Student: This site mixes exposed rings and other greasy side chains with charged groups and bare loop backbone. How can a binder cover the nonpolar parts without stranding the polar ones? The target is a glutaredoxin domain-containing protein from Bacillaceae, and the binder is an 83-residue helical minibinder.

Target sequence: MEILLYTQPDCPPCLYIKNLLHHHKINYKEFNIQSDSRAKKELIEKYQSFSTPTVVIDGKVFIGQDIERIKEIIEDSMK

Starting binder: SLFKKRLKKSFEKALEEELASLSGEEAKKMQEAVEKYSDNLETAFDLADEYAKDNGIADDDPALIKKATNGIMNYLILVVKFQ

Tutor: We can compare mutants, each made from the running best. The structures are modelled, so every effect on binding is a prediction too.

Student: Take Leu64 to Lys. This leucine, in the binder's third helix, rests against target Phe50.

Tutor: The modelled interface deteriorates sharply. Lysine finds no steady partner, and although binder Tyr75 picks up target Ser51, binder Asn40 loses its hydrogen bond to the backbone of target Pro9. The phenyl ring probably needs a compact hydrocarbon neighbour, whereas lysine's charged tip prefers water.

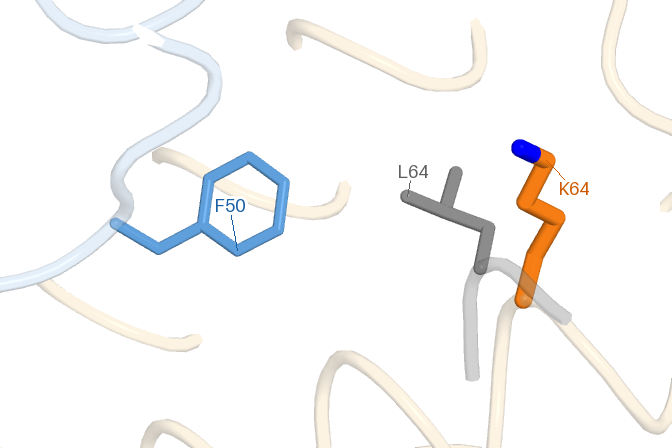
Leu64 to Lys beside target Phe50, with the old side chain gray, the new one orange and target residues blue. Dashes in these pictures mark polar contacts in a single prediction; the description keeps to bonds found in a majority of the models.

Student: In the second helix, Asn55 hydrogen-bonds to target Glu45. What about Asn55 to Arg?

Tutor: It scores far below the running best. Arginine does form a salt bridge with Glu45, and binder Asn74 gains a hydrogen bond to target Gln65, so the contacts leave the drop unexplained. An exposed ion pair may not repay the cost of ordering a long side chain.

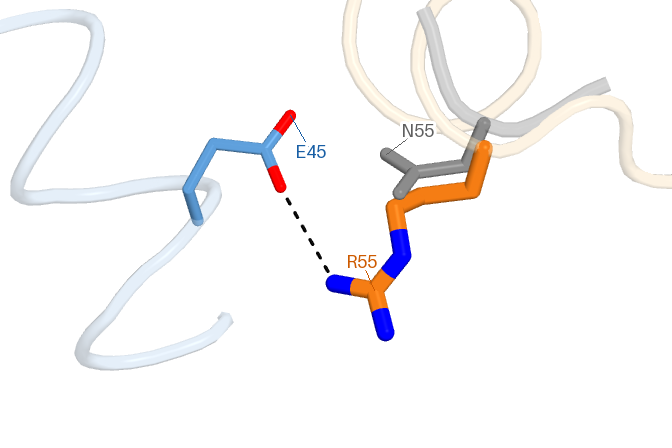
Asn55 to Arg near target Glu45.

Student: Leu47, on that same helix, lies against target Ile33, Lys40, Ile44 and Phe50. How does Leu47 to Phe fare?

Tutor: The modelled interface deteriorates. The ring keeps the first three partners but loses Phe50, while binder Glu50 lets go of target Lys41 and Ile44, and binder Tyr51 of target Gln48. Leucine's branched shape seems to fit where a flat ring unsettles its neighbours.

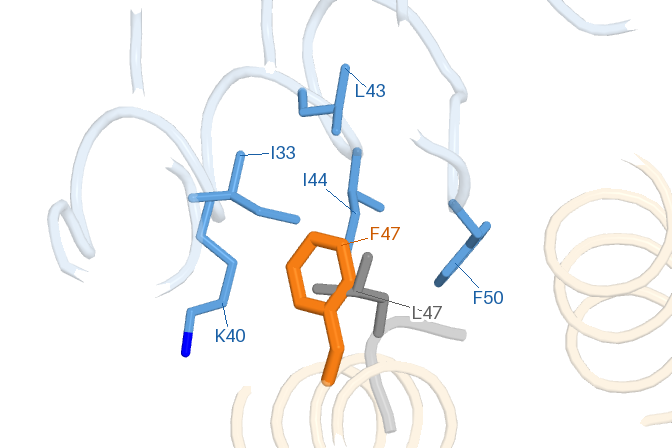
Leu47 to Phe among target Ile33, Lys40, Leu43, Ile44 and Phe50.

Student: Tyr75, in the third helix, only grazes target Asp10, Cys11, Ser51 and Thr52. And Tyr75 to Ile?

Tutor: That mutant lands well below the running best. Isoleucine settles against Ser51, but binder Asn40 loses its hydrogen bonds to target Gln8 and the Pro9 backbone. Perhaps tyrosine's bulk helps position the binder against these loops, even with so light a touch.

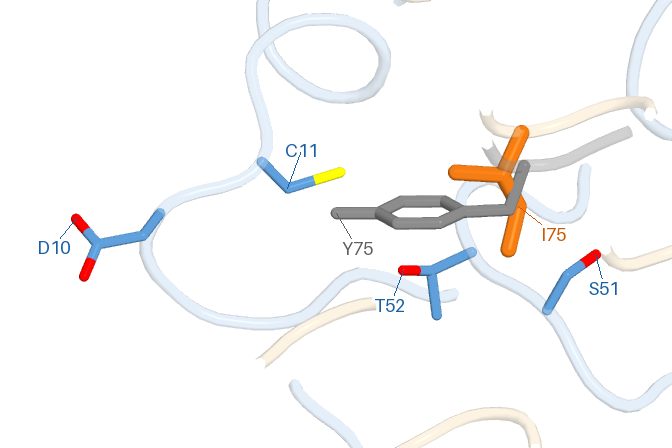
Tyr75 to Ile near target Asp10, Cys11, Ser51 and Thr52.

Student: Back to the asparagine that bonds to target Glu45: Asn55 to Tyr?

Tutor: The modelled interface deteriorates badly. Tyrosine leans on Glu45 without hydrogen-bonding to it. Taken with arginine, this suggests that the position suits a short polar side chain.

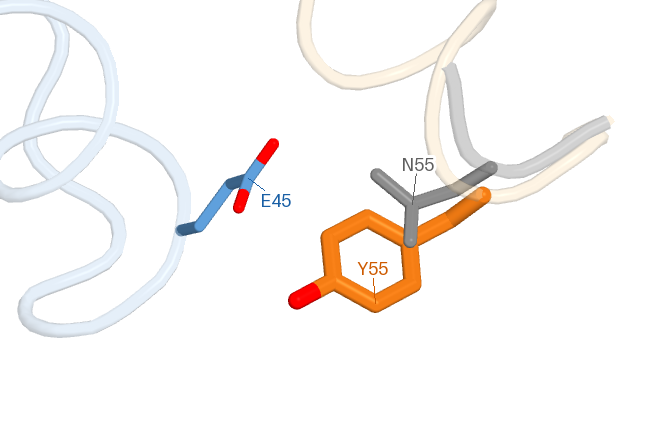
Asn55 to Tyr near target Glu45.

Student: Ser21, in the first helix, has no lasting contact with the target. What does Ser21 to Glu do?

Tutor: The modelled interface is essentially unchanged. Glutamate has no partner either, so the added charge is probably too remote to matter. Serine stays.

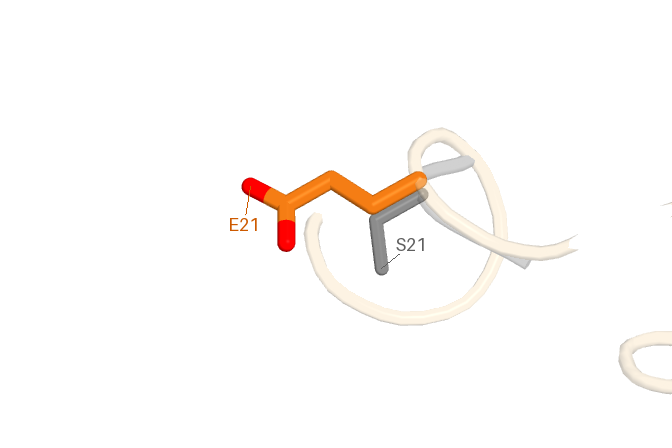
Ser21 to Glu, with no target residue close enough to draw.

Student: Ala52, in the second helix, also lacks a steady target contact. How about Ala52 to Gln?

Tutor: This scores above the running best and takes its place, so Gln52 is carried forward. Glutamine makes no steady target contact either. It might support the helix bearing binder Tyr51 and Asn55, but that is conjecture.

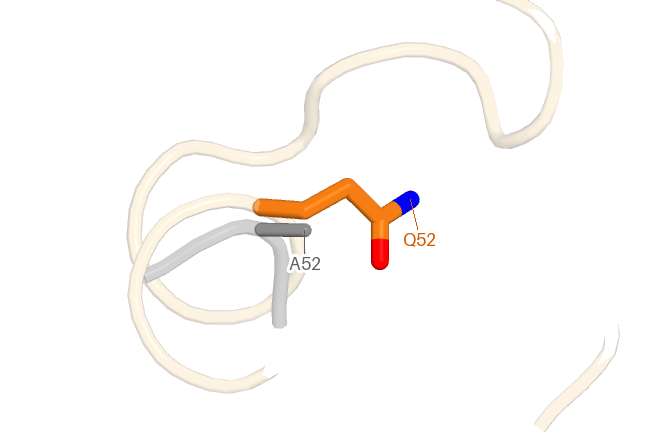
Ala52 to Gln, with no target residue within drawing range.

Student: Next door, Tyr51 spans target Ile44, Glu45, Gln48 and Phe50. What follows from Tyr51 to Leu?

Tutor: A steep deterioration of the modelled interface. Leucine reaches only Gln48. Binder Asp54 now touches target Glu45, but binder Leu47, Glu50 and Leu64 lose target Ile33, Lys41 and Phe50, respectively. The broad ring apparently ties this patch together in a way that leucine cannot.

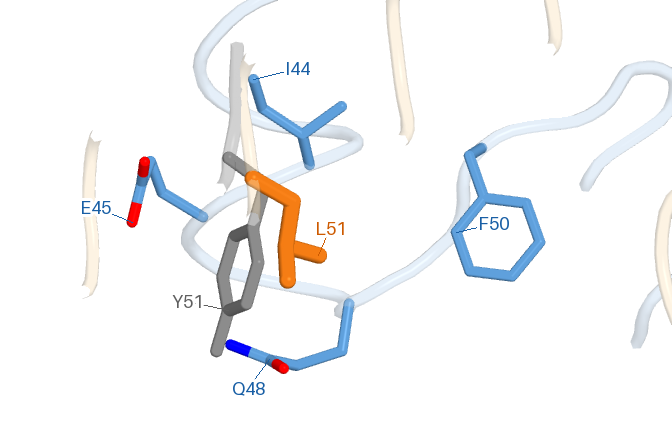
Tyr51 to Leu against target Ile44, Glu45, Gln48 and Phe50.

Student: Ala48, one helical turn earlier, touches target Phe50. Suppose we take Ala48 to Phe?

Tutor: It falls far below the running best. The new ring still meets Phe50, and binder Phe82 gains target Ile67, but binder Tyr51 loses target Glu45 and Gln48, and binder Asn55 loses its hydrogen bond. There is probably room for little more than a methyl group, so a ring displaces the helix.

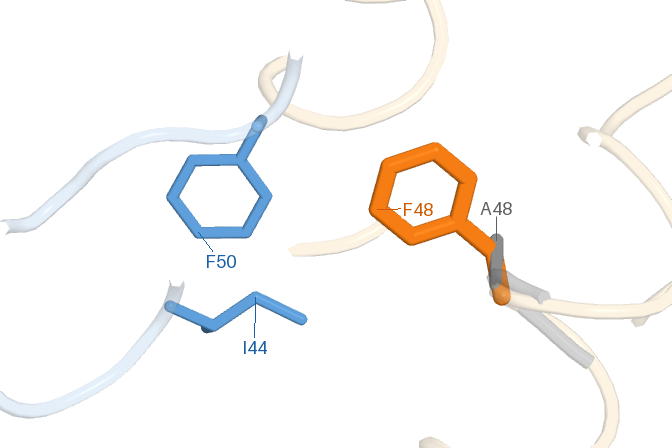
Ala48 to Phe near target Ile44 and Phe50, with the old binder laid onto the new pose.

Student: Earlier in that helix, Tyr37 lies on target Asp10 and Pro12. What of Tyr37 to Arg?

Tutor: The modelled interface deteriorates markedly. Arginine keeps Pro12 and adds a salt bridge and a backbone hydrogen bond to Asp10. Elsewhere, binder Leu47 loses target Ile33, and binder Lys81 stops resting on target Glu68. Engaging the aspartate may shift the binder, though the contacts give no clear cause.

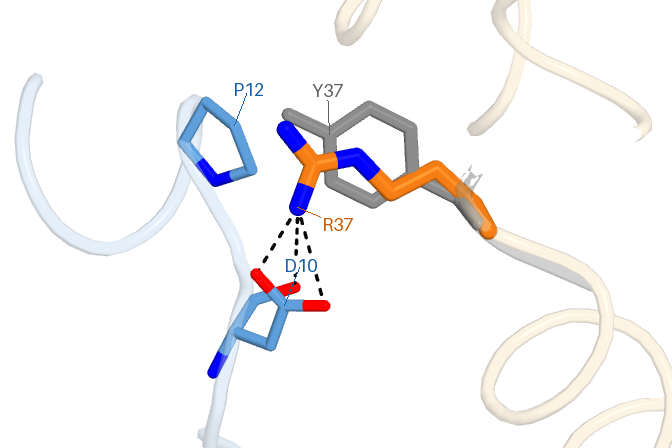
Tyr37 to Arg beside target Asp10 and Pro12.

Student: Val79, in the third helix, sits on target Pro13. Where does Val79 to Ala land?

Tutor: Below the running best. Alanine merely brushes Pro12 and Pro13. Binder Tyr75 picks up Pro13 and binder Phe82 gains target Ile67, while binder Leu47, Leu78 and Lys81 each lose a contact. Valine's two methyl groups likely fill space against the proline ring that this rearrangement cannot make up.

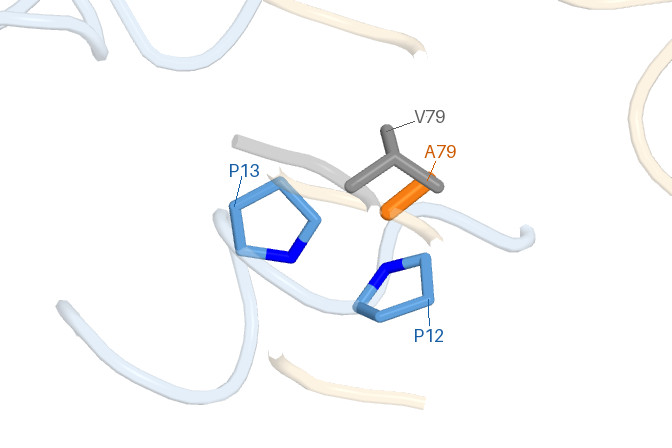
Val79 to Ala near target Pro12 and Pro13.

Student: Near the end of that helix, Phe82 covers target Pro12, Pro13 and Tyr16. What happens with Phe82 to Asn?

Tutor: The modelled interface deteriorates severely. Asparagine retains only Tyr16, and binder Gln83 comes off Pro12. Proline rings stack well against aromatic faces, and a small amide is presumably a poor substitute.

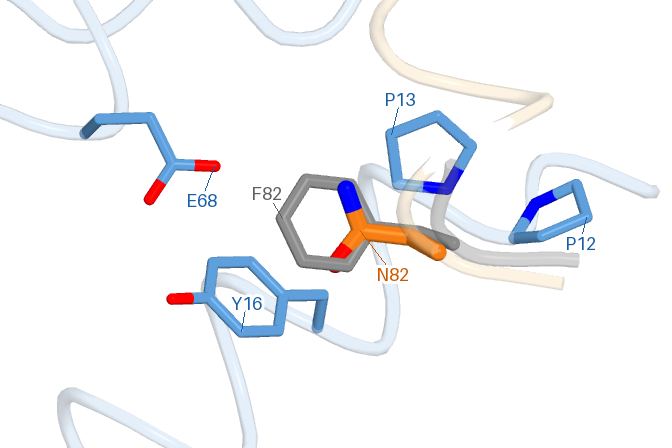
Phe82 to Asn with target Pro12, Pro13, Tyr16 and Glu68.

Student: And Phe82 to Trp, over those same three rings?

Tutor: It scores below the running best, though less drastically than asparagine. Tryptophan holds Pro13 and Tyr16 and extends to target Ile67 and Glu68, but gives up Pro12. Covering both prolines may matter more than reaching extra residues.

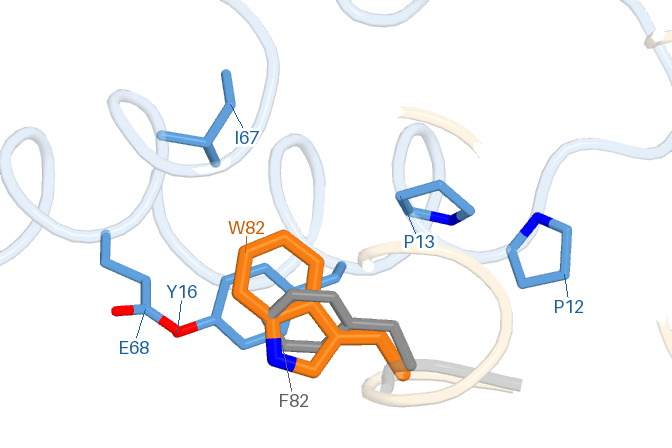
Phe82 to Trp with target Pro12, Pro13, Tyr16, Ile67 and Glu68.

Student: Asn40, in the second helix, touches target Gln8 and hydrogen-bonds to it and to the Asp10 backbone. How does Asn40 to Thr compare?

Tutor: It ends up far below the running best. Threonine still touches Gln8 and bonds to the Asp10 backbone, but the Gln8 hydrogen bond goes, as does the packing of binder Lys81 on target Glu68 and binder Gln83 on target Pro12. An amide likely offers this loop more bonding options than a shorter hydroxyl side chain, and branching near the backbone suits helices poorly.

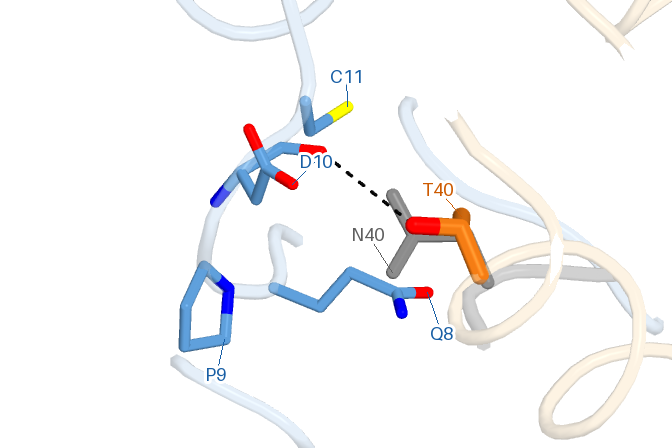
Asn40 to Thr beside target Gln8, Pro9, Asp10 and Cys11.

Student: Returning to the tyrosine on target Asp10 and Pro12, what about Tyr37 to Ser?

Tutor: The modelled interface holds about level, and tyrosine is kept. Serine has no steady target contact, and binder Leu47 loses target Ile33. So the ring looks dispensable, and arginine's penalty probably comes from what it introduces. That mutant lost Ile33 too, which makes this contact an unlikely explanation.

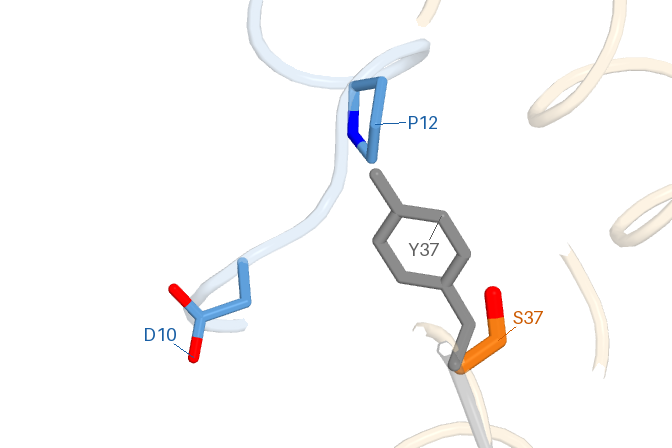
Tyr37 to Ser near target Asp10 and Pro12.

Student: Leu2, at the start of the first helix, has no regular partner on the target. Leu2 to Ser?

Tutor: It scores about the same as the running best, which keeps leucine. Serine finds no partner either, as expected so far from the site.

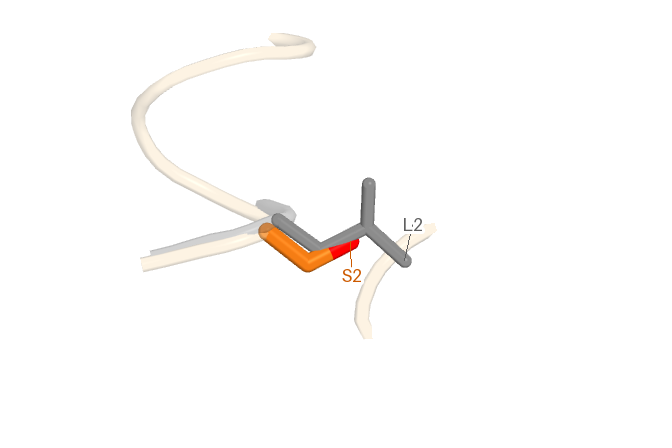
Leu2 to Ser, with no target residue near enough to show.

Student: What does Phe82 to Gly do, where the ring lies over target Pro12, Pro13 and Tyr16?

Tutor: The modelled interface deteriorates greatly. Glycine holds none of them. Binder Tyr51 gains a hydrogen bond to target Gln48, but binder Asn40 loses its bond to target Gln8, and binder Lys81 leaves target Glu68, salt bridge included. Uncovering the rings probably loosens this end, and glycine may also fray the helix.

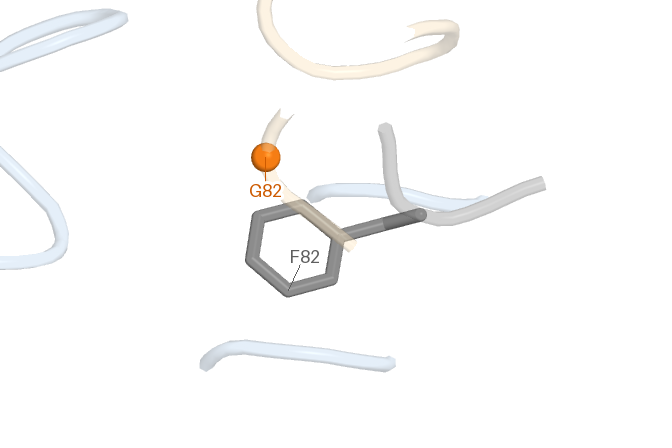
Phe82 to Gly, with the old binder laid onto the new pose and no target residue close enough to draw.

Student: Gly71, midway along the third helix, only skims target Ser51. What about Gly71 to Glu?

Tutor: The modelled interface improves, and this mutant becomes the running best. Glutamate hydrogen-bonds to the backbone of target Phe50 and lies against target Ile63. Binder Tyr75 gains target Pro13 and binder Phe82 gains target Ile67, although binder Asn40's bond to target Gln8 and binder Lys81's packing on target Glu68 are lost. Glutamate plausibly fills a gap, satisfies a backbone NH and steadies the helix.

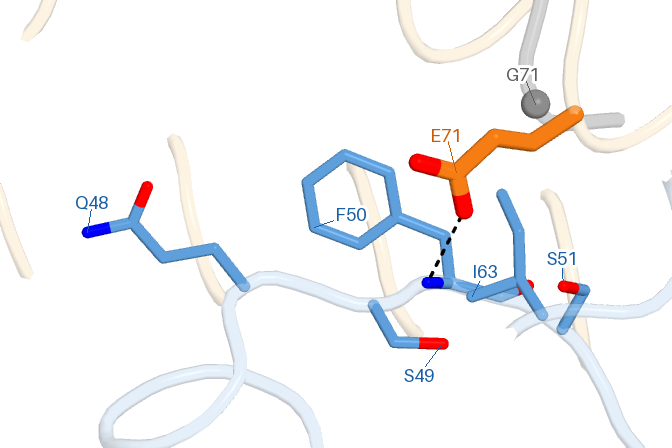
Gly71 to Glu among target Gln48, Ser49, Phe50, Ser51 and Ile63.

Student: With Glu71 in place, Phe82 touches target Pro12, Pro13, Tyr16 and Ile67. How does Phe82 to Ser do?

Tutor: It comes in below the running best. Serine stays against both prolines but loses Tyr16 and Ile67, and binder Val79 loses target Pro12. Of the residues tried here, only phenylalanine covers both prolines and the tyrosine, which may be why every replacement falls short.

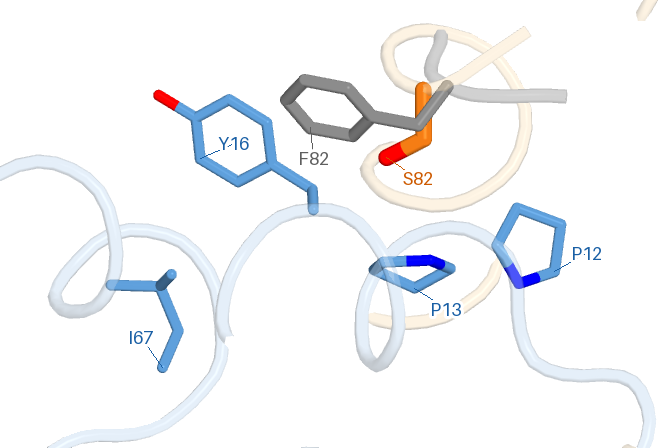
Phe82 to Ser with target Pro12, Pro13, Tyr16 and Ile67.

Student: Which design is best overall?

Tutor: The one carrying Ala52 to Gln and Gly71 to Glu. It scores far above the start, and its interface is predicted with confidence.

Final binder: SLFKKRLKKSFEKALEEELASLSGEEAKKMQEAVEKYSDNLETAFDLADEYQKDNGIADDDPALIKKATNEIMNYLILVVKFQ

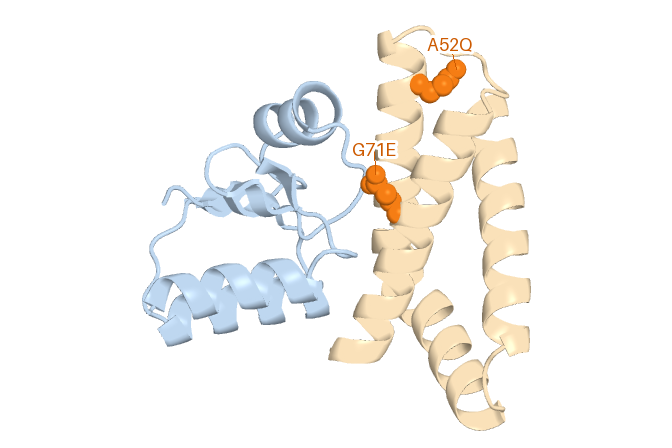
The final complex, with the target pale blue, the binder pale orange and the side chains that differ from the start as orange spheres.

Student: So what does this target want from a binder?

Tutor: The predictions favor closely fitted cover on two nonpolar patches. Around target Ile44 and Phe50, that means binder leucines at 47 and 64, a small alanine at 48 and a broad tyrosine at 51. Around target Pro12, Pro13 and Tyr16, it means phenylalanine at 82 and valine at 79, with tyrosine at 75 nearby.

For polar partners, they favor binder Asn40 at the target's Gln8 to Asp10 loop, Asn55 at target Glu45, and Glu71 at the target's Phe50 backbone. Glutamine at 52 is preferred for reasons that remain unclear, while binder positions 2, 21 and 37 tolerate the serine or glutamate tried there.

They disfavor larger rings at 47, 48, 55 and 82, smaller side chains at 51, 75, 79 and 82, and lysine at 64. Arginine at 37 or 55 is also best avoided, since each makes a new salt bridge yet leaves the modelled interface much poorer.